User: The target is a tetratricopeptide repeat protein from Streptomyces.

Target sequence: TLVSRNNLAGAYQATGDLNRAIPLYEATLARCEQTLGPTHANTLVTRDNLAGAYEAAGDLDRAVALYEATLARCEQTLGPTHPDTLVTRDNLAGAYEAAGDLDRAVALYEATLARCEQTLGPTHPDTLTSRTILAHVQAAAQISTAIADALTEANRQPPS

Starting nanobody: DVQLVESGGGLVQPGGSLRLSCAASESIYRVRFLAWYRQGPGEQRELVAVINSDGSAIYADSVKGRFTISRDNAKNMVYLLMSNLRPEDTAVYYCNRHGLGPWGQGTQVTVSS

Advisor: All structures and binding effects here are computed, and none has been tested experimentally.

User: Numbering each chain sequentially, what does Y29W/F33L do in the nanobody's CDR1?

Advisor: It is predicted to weaken binding greatly. Y29 lies against target G10, Q13 and N49 and hydrogen-bonds to Y25, while F33 rests on target D90, Y109 and I133. The mutant has no reliable modeled placement, so neither change can be singled out.

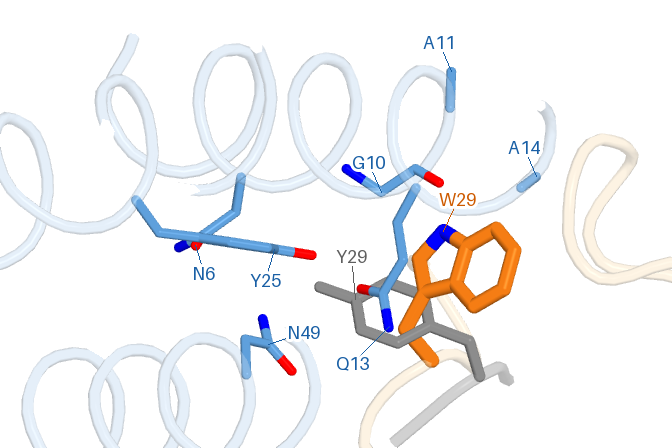
Y29W near target G10, Q13 and Y25, with the old side chain gray, the new one orange and target residues blue. Dashes in these pictures mark polar contacts in a single prediction; the description keeps to bonds found in a majority of the models.

User: What about R32I/F33L?

Advisor: Predicted affinity decreases sharply, and the docking is uncertain. In CDR1, R32 forms a salt bridge with target E55 and hydrogen bonds with D90 and N91. Isoleucine's side chain can do neither, though F33L may also contribute.

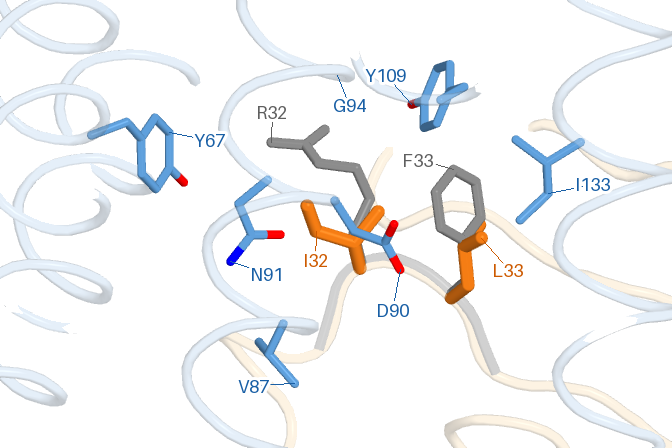
R32I/F33L laid onto the earlier pose, near target D90, N91 and Y109.

User: And R30M/L100I?

Advisor: This ranks far lower, with no dependable pose. Methionine lacks the charge that pairs CDR1's R30 with target D48 and D84, and isoleucine reshapes the CDR3 residue touching target P83. Their separate effects are unknown.

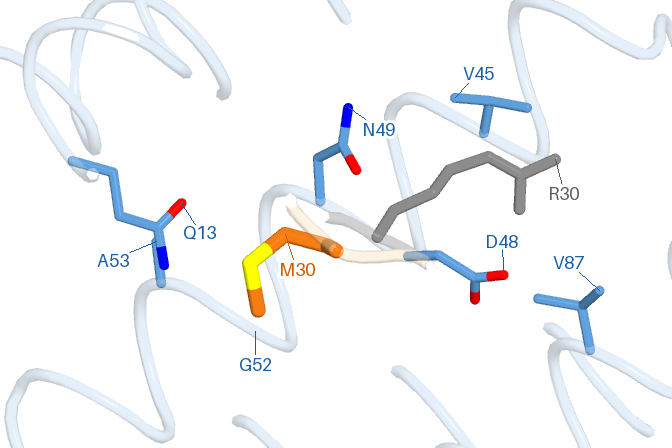
R30M near target V45, D48 and N49.

User: How does R30N/L100H fare?

Advisor: It is predicted to strengthen binding and becomes the incumbent. N30 gives up arginine's salt bridges and hydrogen-bonds to target N49, including its backbone, while H100 has no lasting contact. Binder Y29 shifts from target Y25 and N49 toward A14, and binder R97 meets target V87. Those salt bridges thus seem dispensable, and a short amide may suit this polar spot.

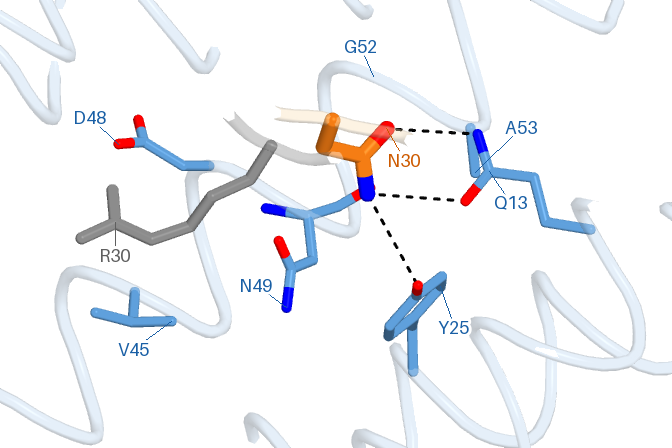
R30N near target Q13, Y25 and N49.

User: From there, what does N30L/R32T do?

Advisor: The pair is predicted to be very damaging, and the pose is unresolved. Leucine cannot reproduce N30's side-chain hydrogen bonding to target N49, and threonine cannot replace R32's salt bridge to target E55. Either loss could matter.

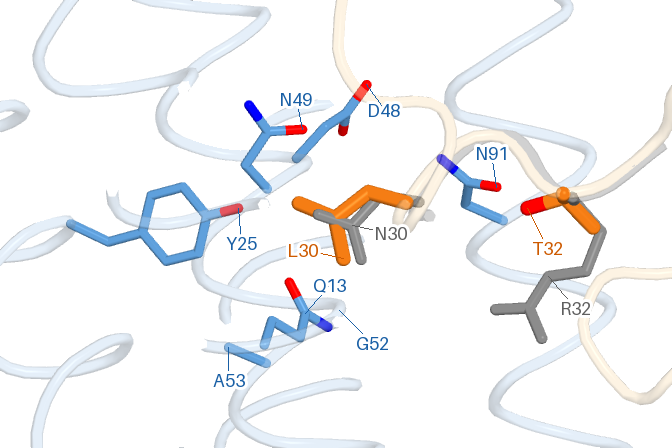
N30L/R32T laid onto the earlier pose, near target N49 and N91.

User: What happens with Y29P/V50L?

Advisor: Predicted affinity decreases. P29 keeps target Q13 but loses A14, while L50 in CDR2 adds target I133 to valine's contact with T129. Binder H98 loses its bond to the target D126 backbone, and binder D1 approaches the like-charged target D84. These costs may outweigh the extra packing.

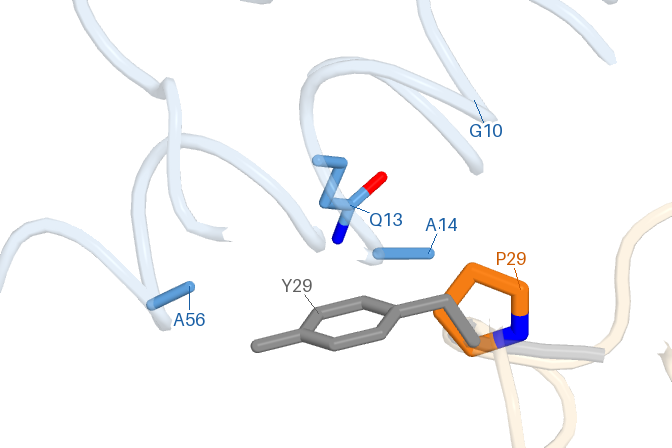
Y29P near target G10, Q13 and A14.

User: And R32M/I58T?

Advisor: It ranks well below the incumbent, without a trustworthy placement. Methionine is long but lacks R32's charge for target E55. Threonine offers less nonpolar surface where CDR2's I58 lies against target T132 and H136.

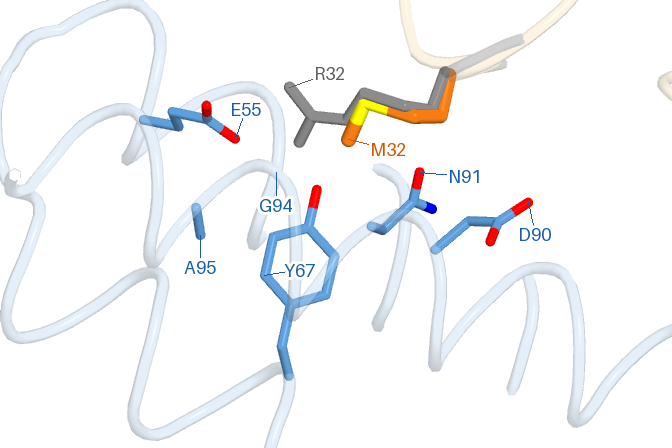
R32M laid onto the earlier pose, near target E55, D90 and N91.

User: What is the outcome of Y29N/R32V?

Advisor: Binding is predicted to weaken severely, and no clear pose emerges. Asparagine removes the ring resting on target Q13 and A14, while valine removes R32's charge and its reach toward target E55.

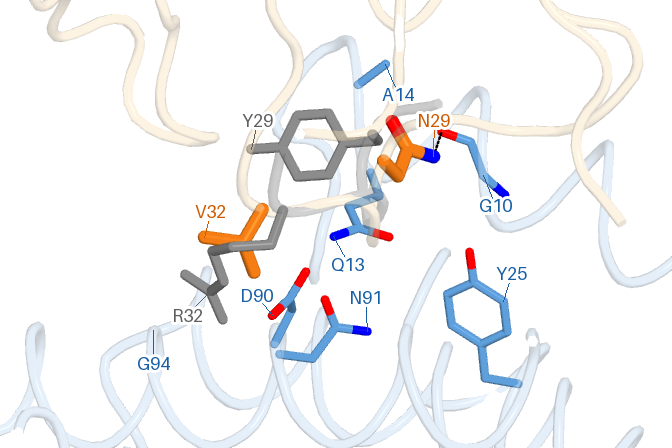
Y29N/R32V near target Q13, A14 and N91.

User: How about E26Y/R32S?

Advisor: This too ranks far lower, with uncertain docking. E26 in CDR1 has no persistent target contact, so suspicion falls on serine replacing R32's salt bridge and packing against target N91 and G94. An effect of tyrosine on the loop remains possible.

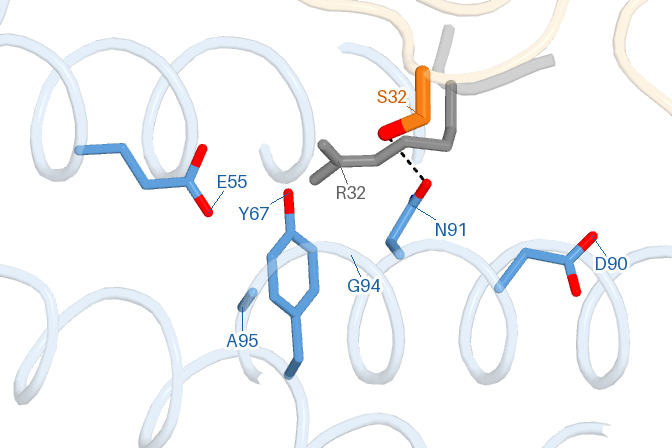
R32S near target E55, N91 and G94.

User: What does N30R/F33S do?

Advisor: Predicted affinity drops steeply, and the complex cannot be placed reliably. Arginine replaces the amide bonded to target N49, and serine removes the ring covering target D90, Y109 and I133. The starting design docks with R30, which suggests that losing F33 contributes.

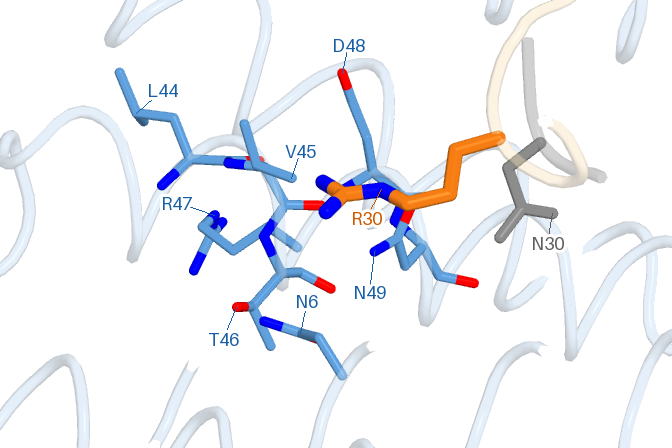
N30R laid onto the earlier pose, near target V45, D48 and N49.

User: And D54S/G99F?

Advisor: It ranks higher and is the new incumbent. Position 54 in CDR2 has no stable contact before or after. In CDR3, F99 keeps glycine's backbone hydrogen bond to target D126 and adds packing against L86, V87, D90, T112, C116 and D126. Binder R32 also gains a bond to target Y67. Filling this largely nonpolar patch is the likeliest benefit, although the changes are not separated.

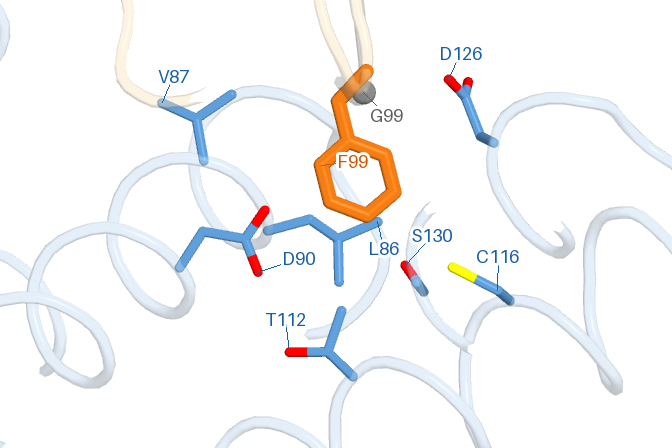
G99F among target L86, V87, T112 and C116.

User: What follows from R32L/F99Y?

Advisor: It is predicted to weaken binding greatly. L32 rests only on target D90, losing arginine's links to E55, Y67 and N91. Y99 preserves the ring's packing and adds hydrogen bonds to target D90 and S130, while binder H98 loses its own bond to D90. Losing R32 probably dominates, but the hydroxyl may also compete with H98.

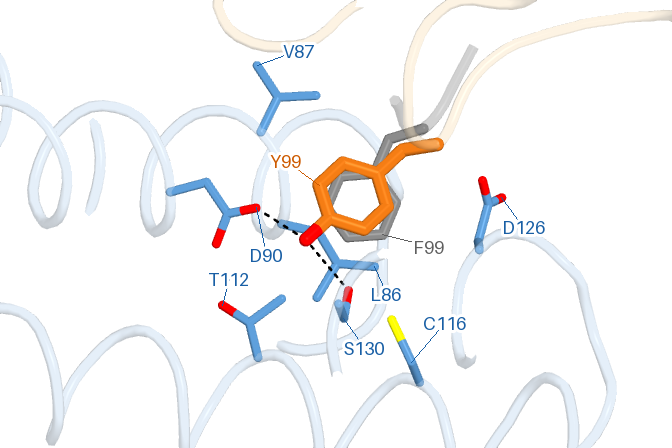
F99Y near target L86, D90 and S130.

User: How does Y29F/N52R compare?

Advisor: It ranks lower. F29 retains tyrosine's contacts with target Q13 and A14. In CDR2, where N52 has no steady partner, R52 gains a salt bridge to target E97 and a hydrogen bond to H136. However, binder H98 loses its bonds to target D90 and the D126 backbone, so the new links may come at CDR3's expense.

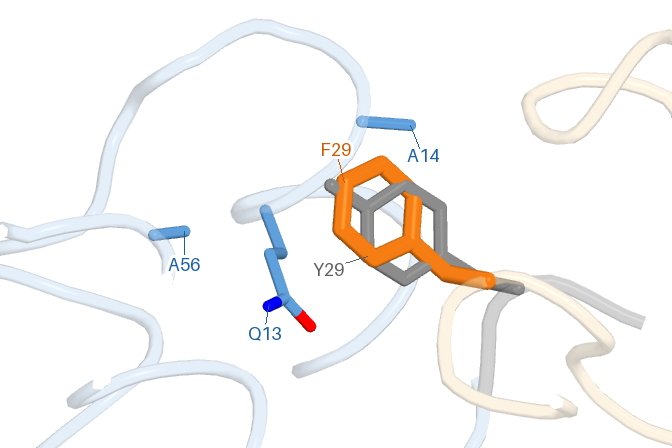
Y29F near target Q13, A14 and A56.

User: And Y29F/G101E?

Advisor: The pair is predicted to be tolerated, with little change, and the incumbent stays. F29 again lies on target Q13 and A14, and E101 in CDR3 only grazes target H124, where glycine has no regular contact. Tyrosine's hydroxyl appears unnecessary, which points to N52R as the previous mutant's problem.

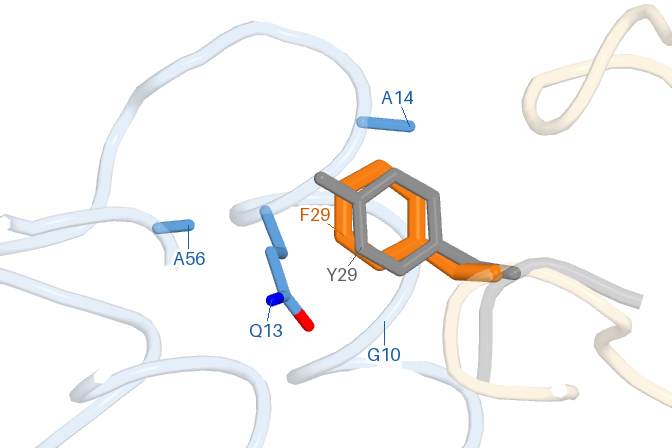
Y29F near target G10, Q13 and A14.

User: What about Y29R/F99T?

Advisor: Predicted affinity decreases markedly. R29 loses target A14 and only brushes Q13. T99 keeps the backbone bond to target D126, but of the ring's packing partners only L86 remains. Binder N30 and R32 also lose bonds to target Q13 and Y67, respectively. Threonine is probably too small for the patch, though R29 may share the cost.

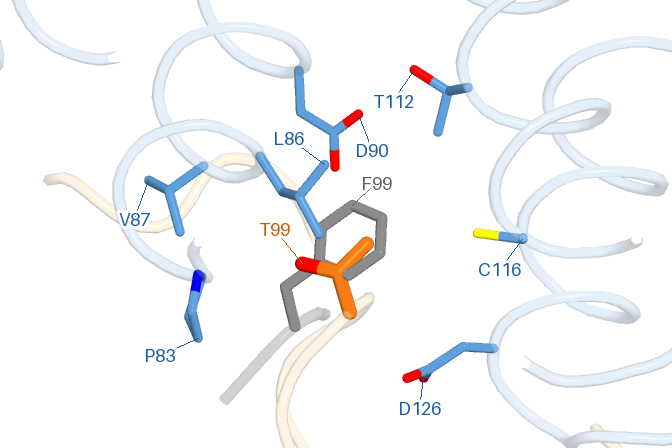
F99T near target L86, V87 and D126.

User: What does Y29S/G101D do?

Advisor: It is predicted to be advantageous and replaces the incumbent. S29 trades tyrosine's contact with target A14 for packing and a backbone hydrogen bond at G10, while keeping Q13. Binder S27 now packs against and hydrogen-bonds to target N7, although binder F99 loses contact with target D90. Like glycine, D101 has no consistent partner. A small polar residue may let CDR1 settle closer to the helix, but an indirect contribution from D101 is possible.

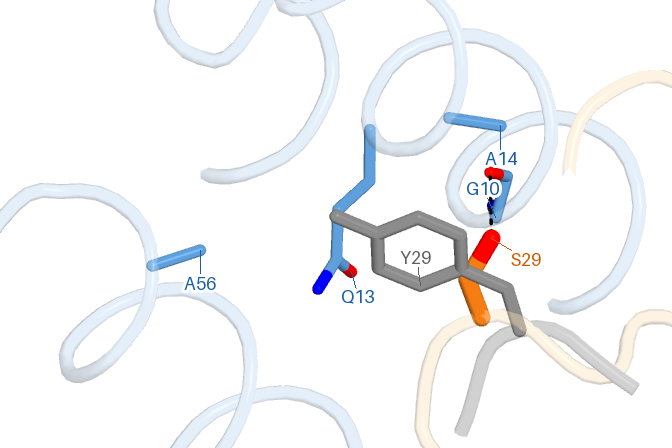
Y29S near target G10, Q13 and A14.

User: Which design ranks highest overall?

Advisor: The one carrying Y29S/R30N/D54S/G99F/L100H/G101D, which ranks far above the start and has a confidently modeled interface.

Final sequence: DVQLVESGGGLVQPGGSLRLSCAASESISNVRFLAWYRQGPGEQRELVAVINSSGSAIYADSVKGRFTISRDNAKNMVYLLMSNLRPEDTAVYYCNRHFHDPWGQGTQVTVSS

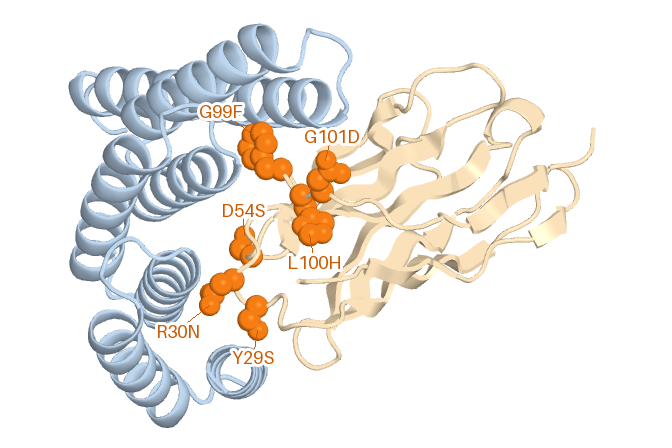
The final complex, with the target pale blue, the binder pale orange and changed side chains as orange spheres.

User: What does this target want from a binder?

Advisor: The predictions favor compact polar residues in CDR1: serine at 29 against target G10 and Q13, and asparagine at 30 bonding to target Q13, Y25 and N49. They favor arginine at 32 for target E55, Y67 and N91, and phenylalanine at 33 over target D90, Y109 and I133.

In CDR3, they favor phenylalanine at 99 on the target's L86, V87, T112 and C116 patch, beside H98 bonding to target D90, D126 and S130. Binder I58 and framework residues Y37, R45, L47 and W103 cover the target stretch from P125 to H136.

The models argue against replacing R32 or F33, shrinking F99, or gaining outlying contacts at the cost of H98's bonds. Every mutant changing R32 or F33 ranks far lower, but all changes come in pairs, so each residue's role remains an inference.